The surface covered by the binder ran along a helix of the target, a DUF6221 family protein from Nocardia, and onto a short helix and loop near the end of the chain. It mixed acidic side chains with hydrophobic ones. All structures and binding outcomes here came from computational prediction, and none was measured in an assay.

Target sequence: MTIEEFIEARIAEDEDIAAGAEQGPRRDWAEDYGREFLVVSRVEAGIPVCDVRSTAESQHIARHDPARELRSAAAWRRVMEFGAALISASQQIEFEDTVLLPIAAIWFGHPDYDRSWAADGGGSAI

Starting minibinder: MIEKLFEELETASEERKKEIAKEILDLLYEEGKILEYQYNRLMEAVENNELIDEFDYAARYFYYRR

Here is the predicted structure of the unmutated complex.
């Protein structure tokens, strides 16, 4: 599996998950004003999405709603399209070094992640 | 030294350029300037004459970055 194929597969999986959630009634997430640690949907009178255990968690989750994840996936696809359009071998090598290798590390825990993509392979942090 | 190899690369014949390129890649890998994935890709490209015209630029990129 090439690094490009790996990244494209991970983007597609994230898209499928986000698209599924975006079609539901509990899309468009926000922190609830009246109840701490609750993420709600703004679509229909603050329908509950989930309970968490801290304001940091509710803020993080609410910020990453399905529409945001779909925009993120679209942005990564545009980046991948730019890389695929590069003609010169040196430009492709720099793109791999500066873009593809760092992006692939988002999914370093995935079973298909290739350890040769990581700096000094044996040095995984905890 | 890799700097001397860069200098020799500028004036080398096409066959000699290929040999110098492989020596440069070995040194870059030994110094930790490129990853195993990068080393394997660059070596294959050099072997297949796919990078020879751009090799000096690419190798210097890795040598001087950071």

Initially, the binder's third helix and the preceding loop lay against target Ile93, Glu96, Asp97, Leu101 and the stretch from Ser116 to Ala119. Its fourth helix followed the target from Ala89 to Asp97. Below, residues numbered 88 or higher are the target's, and lower numbers are the binder's unless marked otherwise. Each variant was built on the parent sequence, the best design up to that point.

The first variant was M1P/L35V/E36R. Met1 had no steady contact, Leu35 lay against Leu101, Ala118 and Ala119, and Glu36 rested on Ser116. The model predicted a much stronger interface, and this variant became the parent sequence. Val35 exchanged Leu101 for Trp117, Arg36 added a backbone-to-backbone hydrogen bond with Ser116, and Pro1 made no lasting contact. Elsewhere, Tyr29 gained a hydrogen bond to Asp120, while Leu42, Leu51 and Glu54 loosened their hold around Ile93 and Ala89. A smaller loop residue and a positive charge may have suited this acidic target, but no substitution could be credited alone.

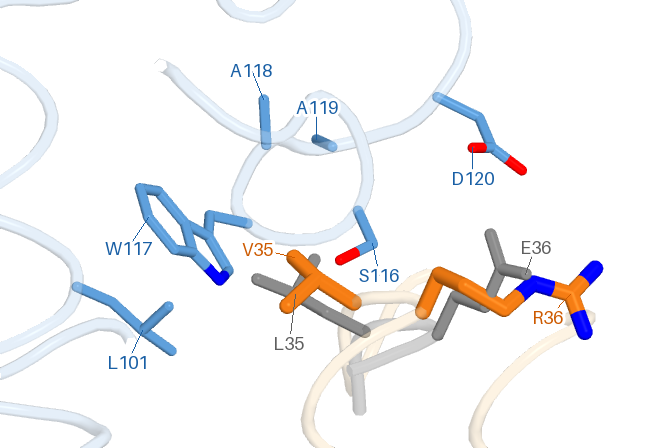
L35V and E36R beside target Leu101 and Ser116 to Asp120, with old side chains gray, new ones orange and target residues blue. The close-ups each come from a single predicted structure, whose polar contacts are dashed; only those that persist from model to model count as bonds in the text.

Y37R/Q38Y/R65M came next. Tyr37 touched Glu96, Leu101, Ser116 and Trp117 and shared a backbone hydrogen bond with Ser116. Gln38 hydrogen-bonded to Asp97, and Arg65 formed a salt bridge with it. Relative to the parent sequence, predicted binding was far worse. The model could not place the binder reliably, perhaps because an aromatic anchor and polar partners of Asp97 had changed together.

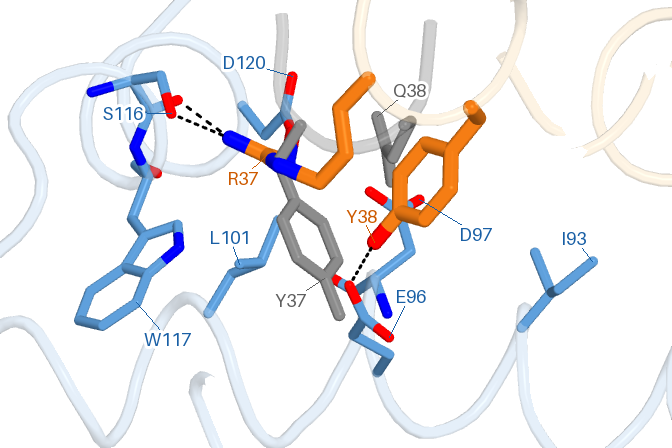
Y37R and Q38Y near target Glu96, Asp97, Leu101, Ser116 and Trp117.

Y29Q/R36L/F62W replaced the tyrosine bonded to Asp120, the arginine on Ser116 and the phenylalanine against Ile93 and Asp97. The variant was predicted to associate far less readily than the parent sequence. No trustworthy pose emerged. Glutamine may have fallen short of Asp120, or tryptophan may have crowded the target helix.

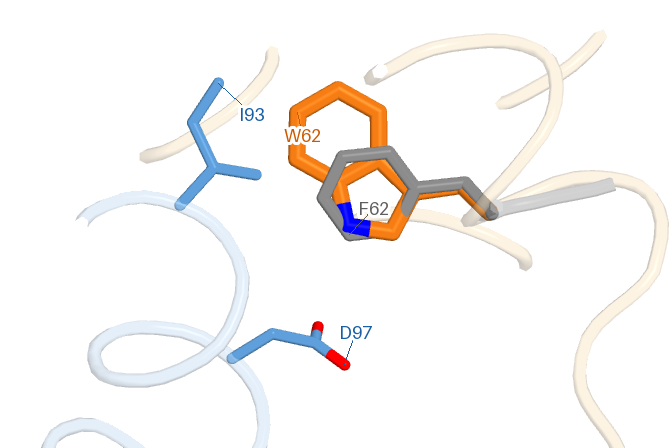
F62W with target Ile93 and Asp97.

Y29R/R36E/Q38H again altered the partners of Asp120 and Ser116, along with Gln38, which bonded to Asp97 and touched Leu101. Its computed affinity sank below that of the parent sequence. Arg29 found no steady partner despite its charge, and Glu36 touched Ser116 without the backbone bond. His38 still met Asp97 but hydrogen-bonded to Glu96. Val35 also left Trp117, suggesting a looser fit at that end of the site.

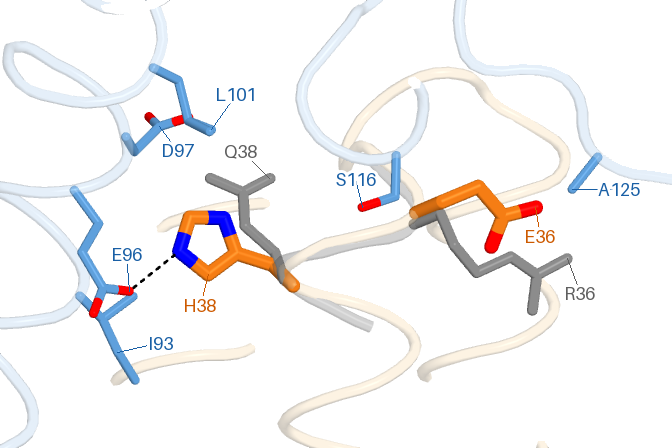
Q38H and R36E with target Glu96, Asp97, Leu101 and Ser116.

In L42F/E54M/Y61N, the original Leu42 only grazed Ile93, and Glu54 only brushed Ser88 to Ser90. Tyr61 lay across Glu94 and Asp97 and hydrogen-bonded to the latter. I read the prediction as a large loss for binding. The binding geometry was left uncertain. Asparagine was probably too short to replace Tyr61, although added bulk at position 42 could also have interfered.

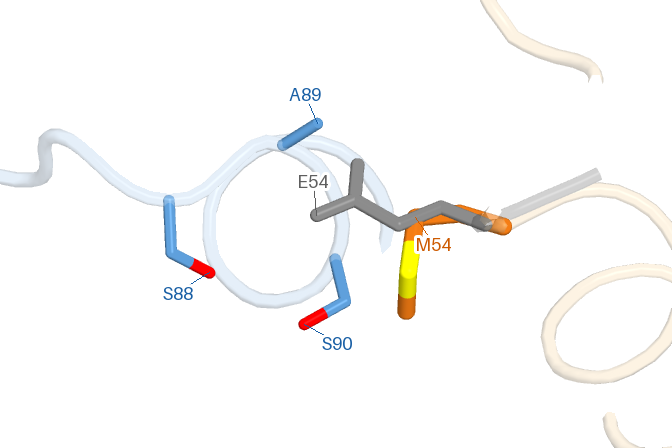
E54M beside target Ser88, Ala89 and Ser90.

F62Y/R65W added a hydroxyl to the ring against Ile93 and Asp97 and replaced the arginine paired with Asp97. With the parent sequence as reference, predicted affinity decreased. Tyr62 kept the same neighbours, whereas Trp65 made no stable contact and Arg66 took over the salt bridge. That replacement may have been an imperfect one, and Tyr37 also lost touch with Leu101.

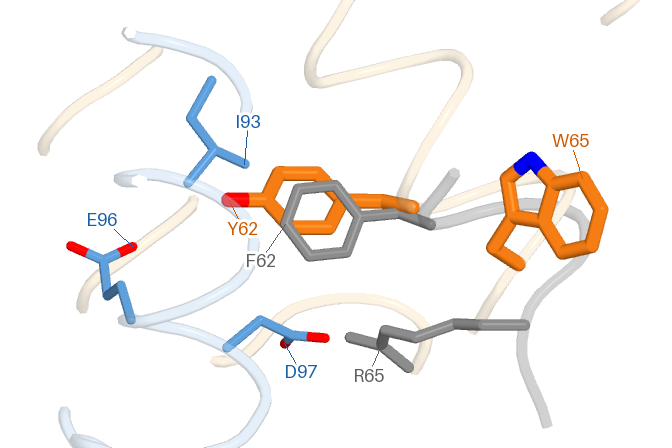
F62Y and R65W with target Ile93, Glu96 and Asp97.

R36A/E54V put small nonpolar side chains where Arg36 met Ser116 and Glu54 skimmed Ser88 to Ser90. The model indicated a much weaker interface and gave no dependable pose. The modest side-chain contacts of the old residues did not explain so large a drop. Lost charge or valine's poor helix propensity may have contributed.

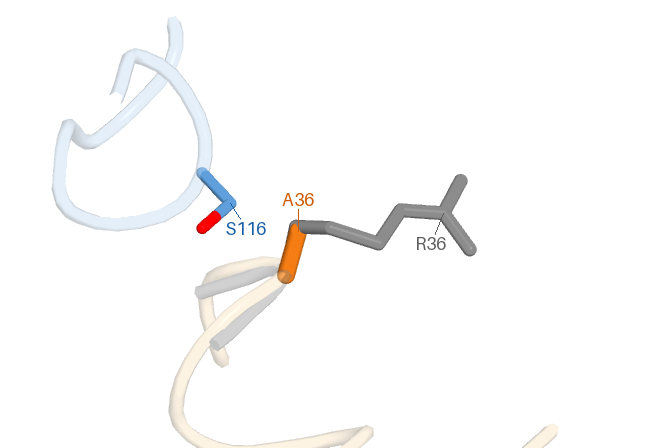
R36A next to target Ser116.

R36Y/F62R/R65P changed the residue on Ser116, the ring on Ile93 and the salt bridge to Asp97. Compared with the parent sequence, the variant was expected to bind far worse. Its position on the target was unresolved. Arginine was a plausible mismatch for hydrophobic Ile93, and proline could have disturbed the end of the binder's fourth helix.

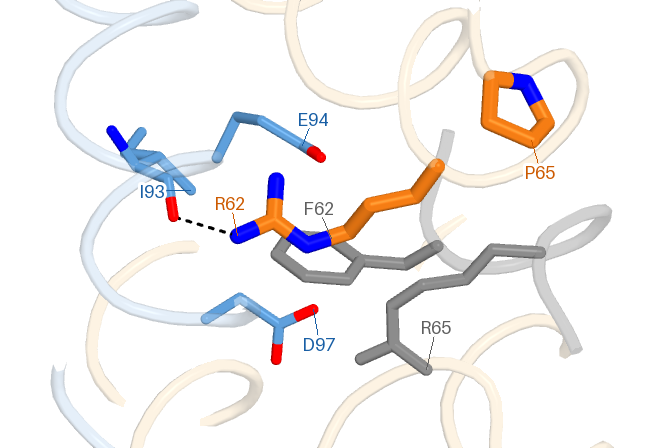
F62R and R65P near target Ile93, Glu94 and Asp97.

Y57R/Y61H/R65H targeted one face of that helix. Tyr57 rested on Ser90 and hydrogen-bonded to Glu94, while Tyr61 and Arg65 engaged Asp97. In the prediction, the variant associated much less readily than the parent sequence. No convincing complex formed. The histidines were shorter and probably mostly neutral, and a new arginine near Glu94 apparently could not compensate.

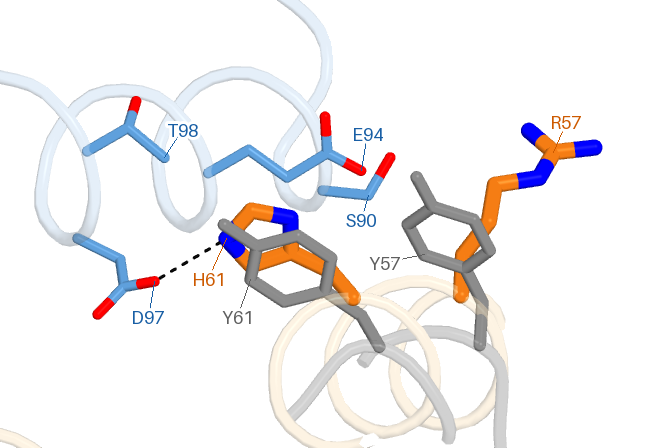
Y61H and Y57R with target Ser90, Glu94, Asp97 and Thr98.

V35F/L42E enlarged the valine nestled against Trp117, Ala118 and Ala119 and charged the leucine at the edge of Ile93. Modelled affinity fell far below that of the parent sequence. Without a reliable pose, I could only suspect that phenylalanine overfilled the space by the loop, or that glutamate was unwelcome near Ile93 and the acidic helix.

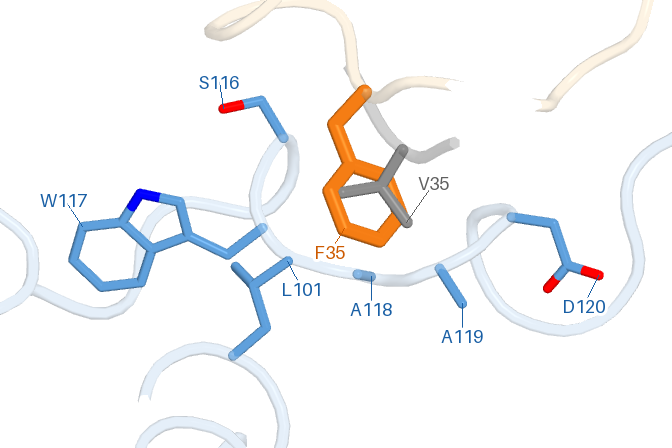
V35F with target Leu101 and Ser116 to Asp120.

V35T/R36E gave the same valine a polar replacement of similar shape and reversed the charge beside Ser116. As I read it, this was a large predicted loss for binding. Thr35 retained only Ala119, Glu36 made no steady contact, and the hydrogen bonds from Tyr29 to Asp120 and from Tyr37 to Ser116 disappeared. Leu42 and Leu51 returned to Ile93, and Glu54 bonded to Ser88. The binder seemed to have tilted away from the target's loop, and contacts at the opposite end did not make up for it.

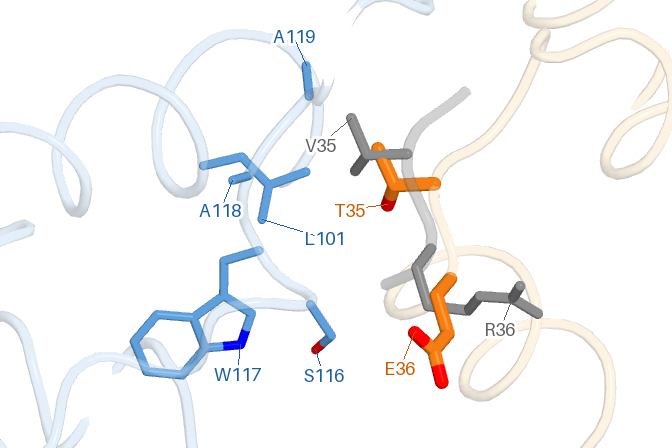
V35T and R36E with target Leu101 and Ser116 to Ala119.

Y37Q/R65N replaced the ring spanning Glu96, Leu101, Ser116 and Trp117, and the arginine bridging to Asp97. Predicted affinity decreased sharply from that of the parent sequence. Gln37 kept the backbone bond and the Trp117 contact and hydrogen-bonded to Glu96, but no longer reached Leu101. Asn65 was disengaged, and Arg66 again paired with Asp97. The new polar contacts seemed a poor exchange for the ring and the original salt bridge.

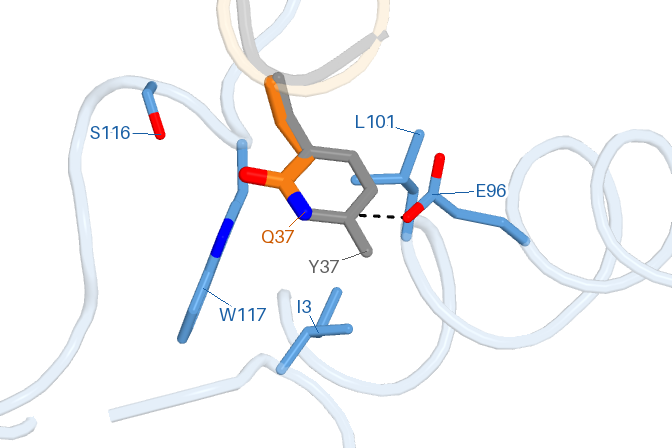
Y37Q with target Ile3, Glu96, Leu101, Ser116 and Trp117.

R36E/R41F/E54R altered Arg36 on Ser116, Arg41 in its salt bridge with Glu96, and Glu54 at the margin near Ser90. According to the model, the interface weakened greatly. No pose was credible. Phenylalanine could not pair with Glu96, and the positive charge added at position 54 was probably too distant to help.

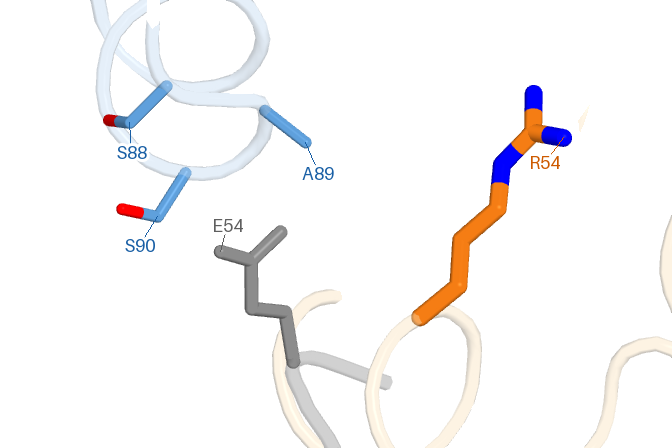
E54R beside target Ser88, Ala89 and Ser90.

Y37F/Y61F removed only hydroxyl groups, from the ring beside Leu101 and Trp117 and from the tyrosine bonded to Asp97. Relative to the parent sequence, computed binding was worse. Both rings stayed at the interface, but Phe37 lost Leu101 and Phe61 could not hydrogen-bond to Asp97. At least one hydroxyl therefore appeared useful, with the lost Asp97 bond the more obvious explanation.

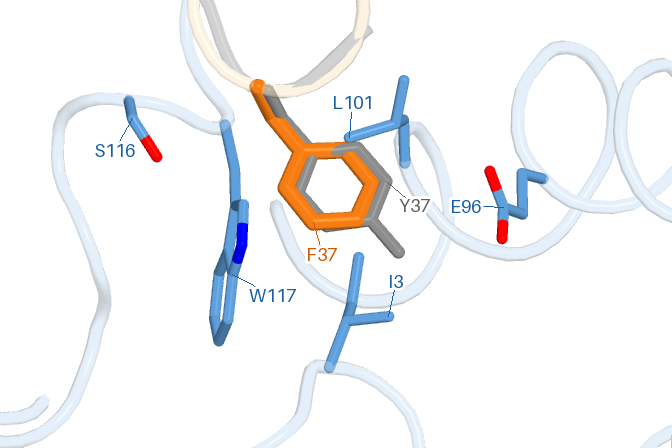
Y37F with target Ile3, Glu96, Leu101, Ser116 and Trp117.

R36K/Y37N changed the adjacent residues whose backbones bonded to Ser116, including the ring that reached Glu96 and Leu101. The variant was modelled as associating less readily than the parent sequence. Lys36 kept the charge and touched Ser116 without the backbone bond. Asn37 kept its own backbone bond and the Trp117 contact but lost Glu96 and Leu101, suggesting that it covered too little surface.

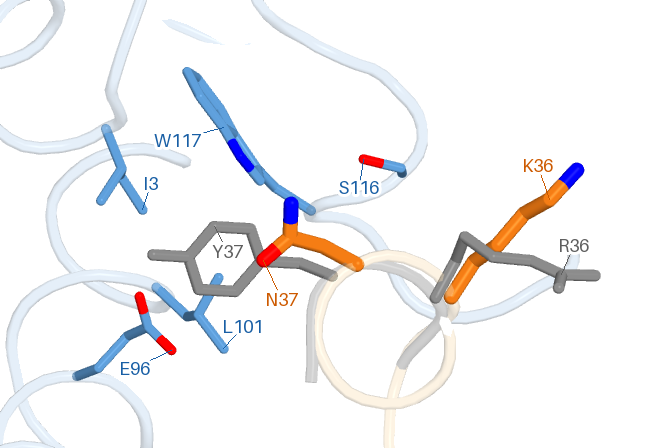
Y37N and R36K with target Glu96, Leu101, Ser116 and Trp117.

Y37R/L42I/Y61N replaced the tyrosines at Trp117 and Asp97, plus the leucine bordering Ile93. Its expected affinity dropped far below that of the parent sequence. The model settled on no clear arrangement. Losing both rings seemed a likelier cause than the conservative substitution at position 42.

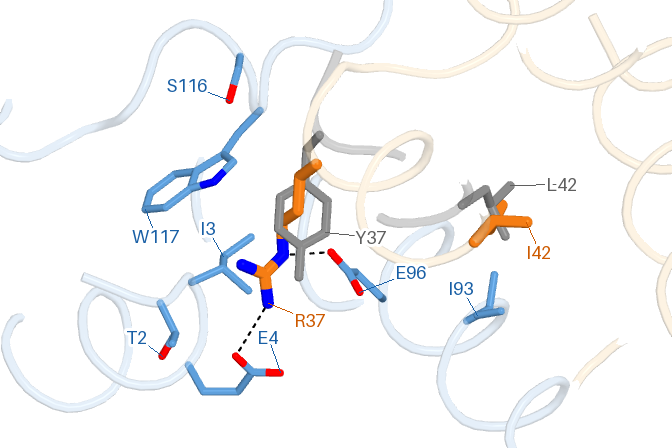
Y37R and L42I near target Ile93, Glu96, Ser116 and Trp117.

A58I/R60K enlarged an alanine that scarcely reached Ile93 and exchanged an arginine that had no steady target contact. I read the prediction as a gain for binding, and this variant became the parent sequence. Ile58 settled against Ser90 and Ile93, while Lys60 remained unengaged. The larger hydrophobic side chain probably filled a gap between the helices, although it was not tested alone.

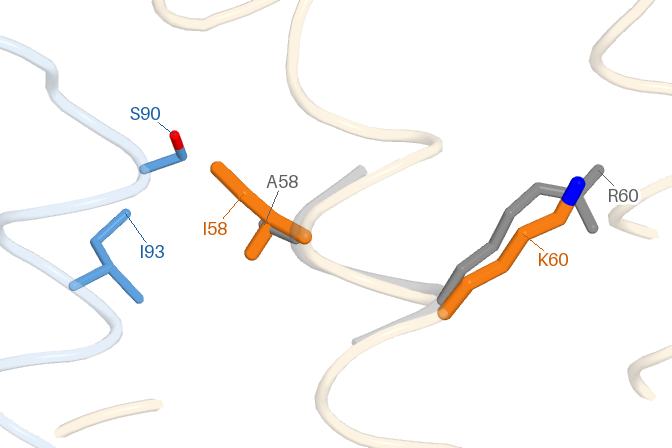
A58I and R60K with target Ser90 and Ile93.

The best design overall carried M1P/L35V/E36R/A58I/R60K. It was predicted to bind far better than the starting design, with a confidently modelled interface.

Final minibinder: PIEKLFEELETASEERKKEIAKEILDLLYEEGKIVRYQYNRLMEAVENNELIDEFDYIAKYFYYRR

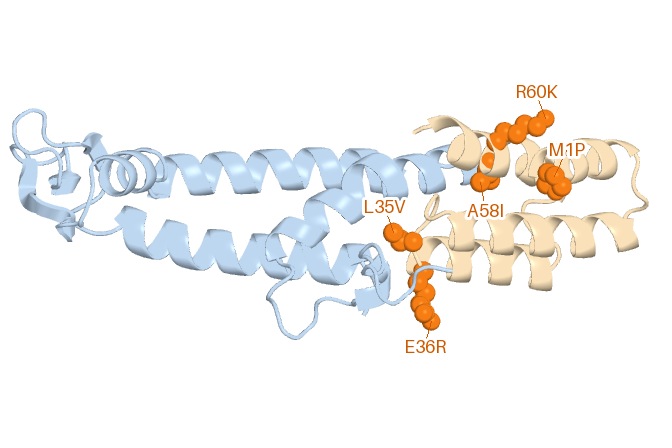
The whole final complex, with the target pale blue, the binder pale orange and side chains that differ from the start as orange spheres.

Taken together, the predictions favored a binder that held both the target's acidic helix and the stretch from Ser116 to Asp120. Along the helix, they favored hydrogen bonds from Tyr57 to Glu94 and from Gln38 and Tyr61 to Asp97, with salt bridges from Arg41 to Glu96 and from Arg65 to Asp97. Hydrophobic Ile58 and Phe62 covered Ile93. At the other end, they favored compact, nonpolar Val35 against the loop, the broad ring of Tyr37 across Leu101 and Trp117, and Tyr29 reaching Asp120. Arginine was also preferred at position 36, although its backbone bond to Ser116 was absent from the final model and its role remained uncertain.

The predictions disfavored variants that replaced the interface tyrosines, removed the salt-bridging arginines, put a bulky or polar residue at position 35, or restored glutamate at position 36. New arginines did not rescue variants that had lost aromatic contacts, despite the target's acidity. Because every variant combined substitutions, these preferences were firmer as a pattern than for any single position.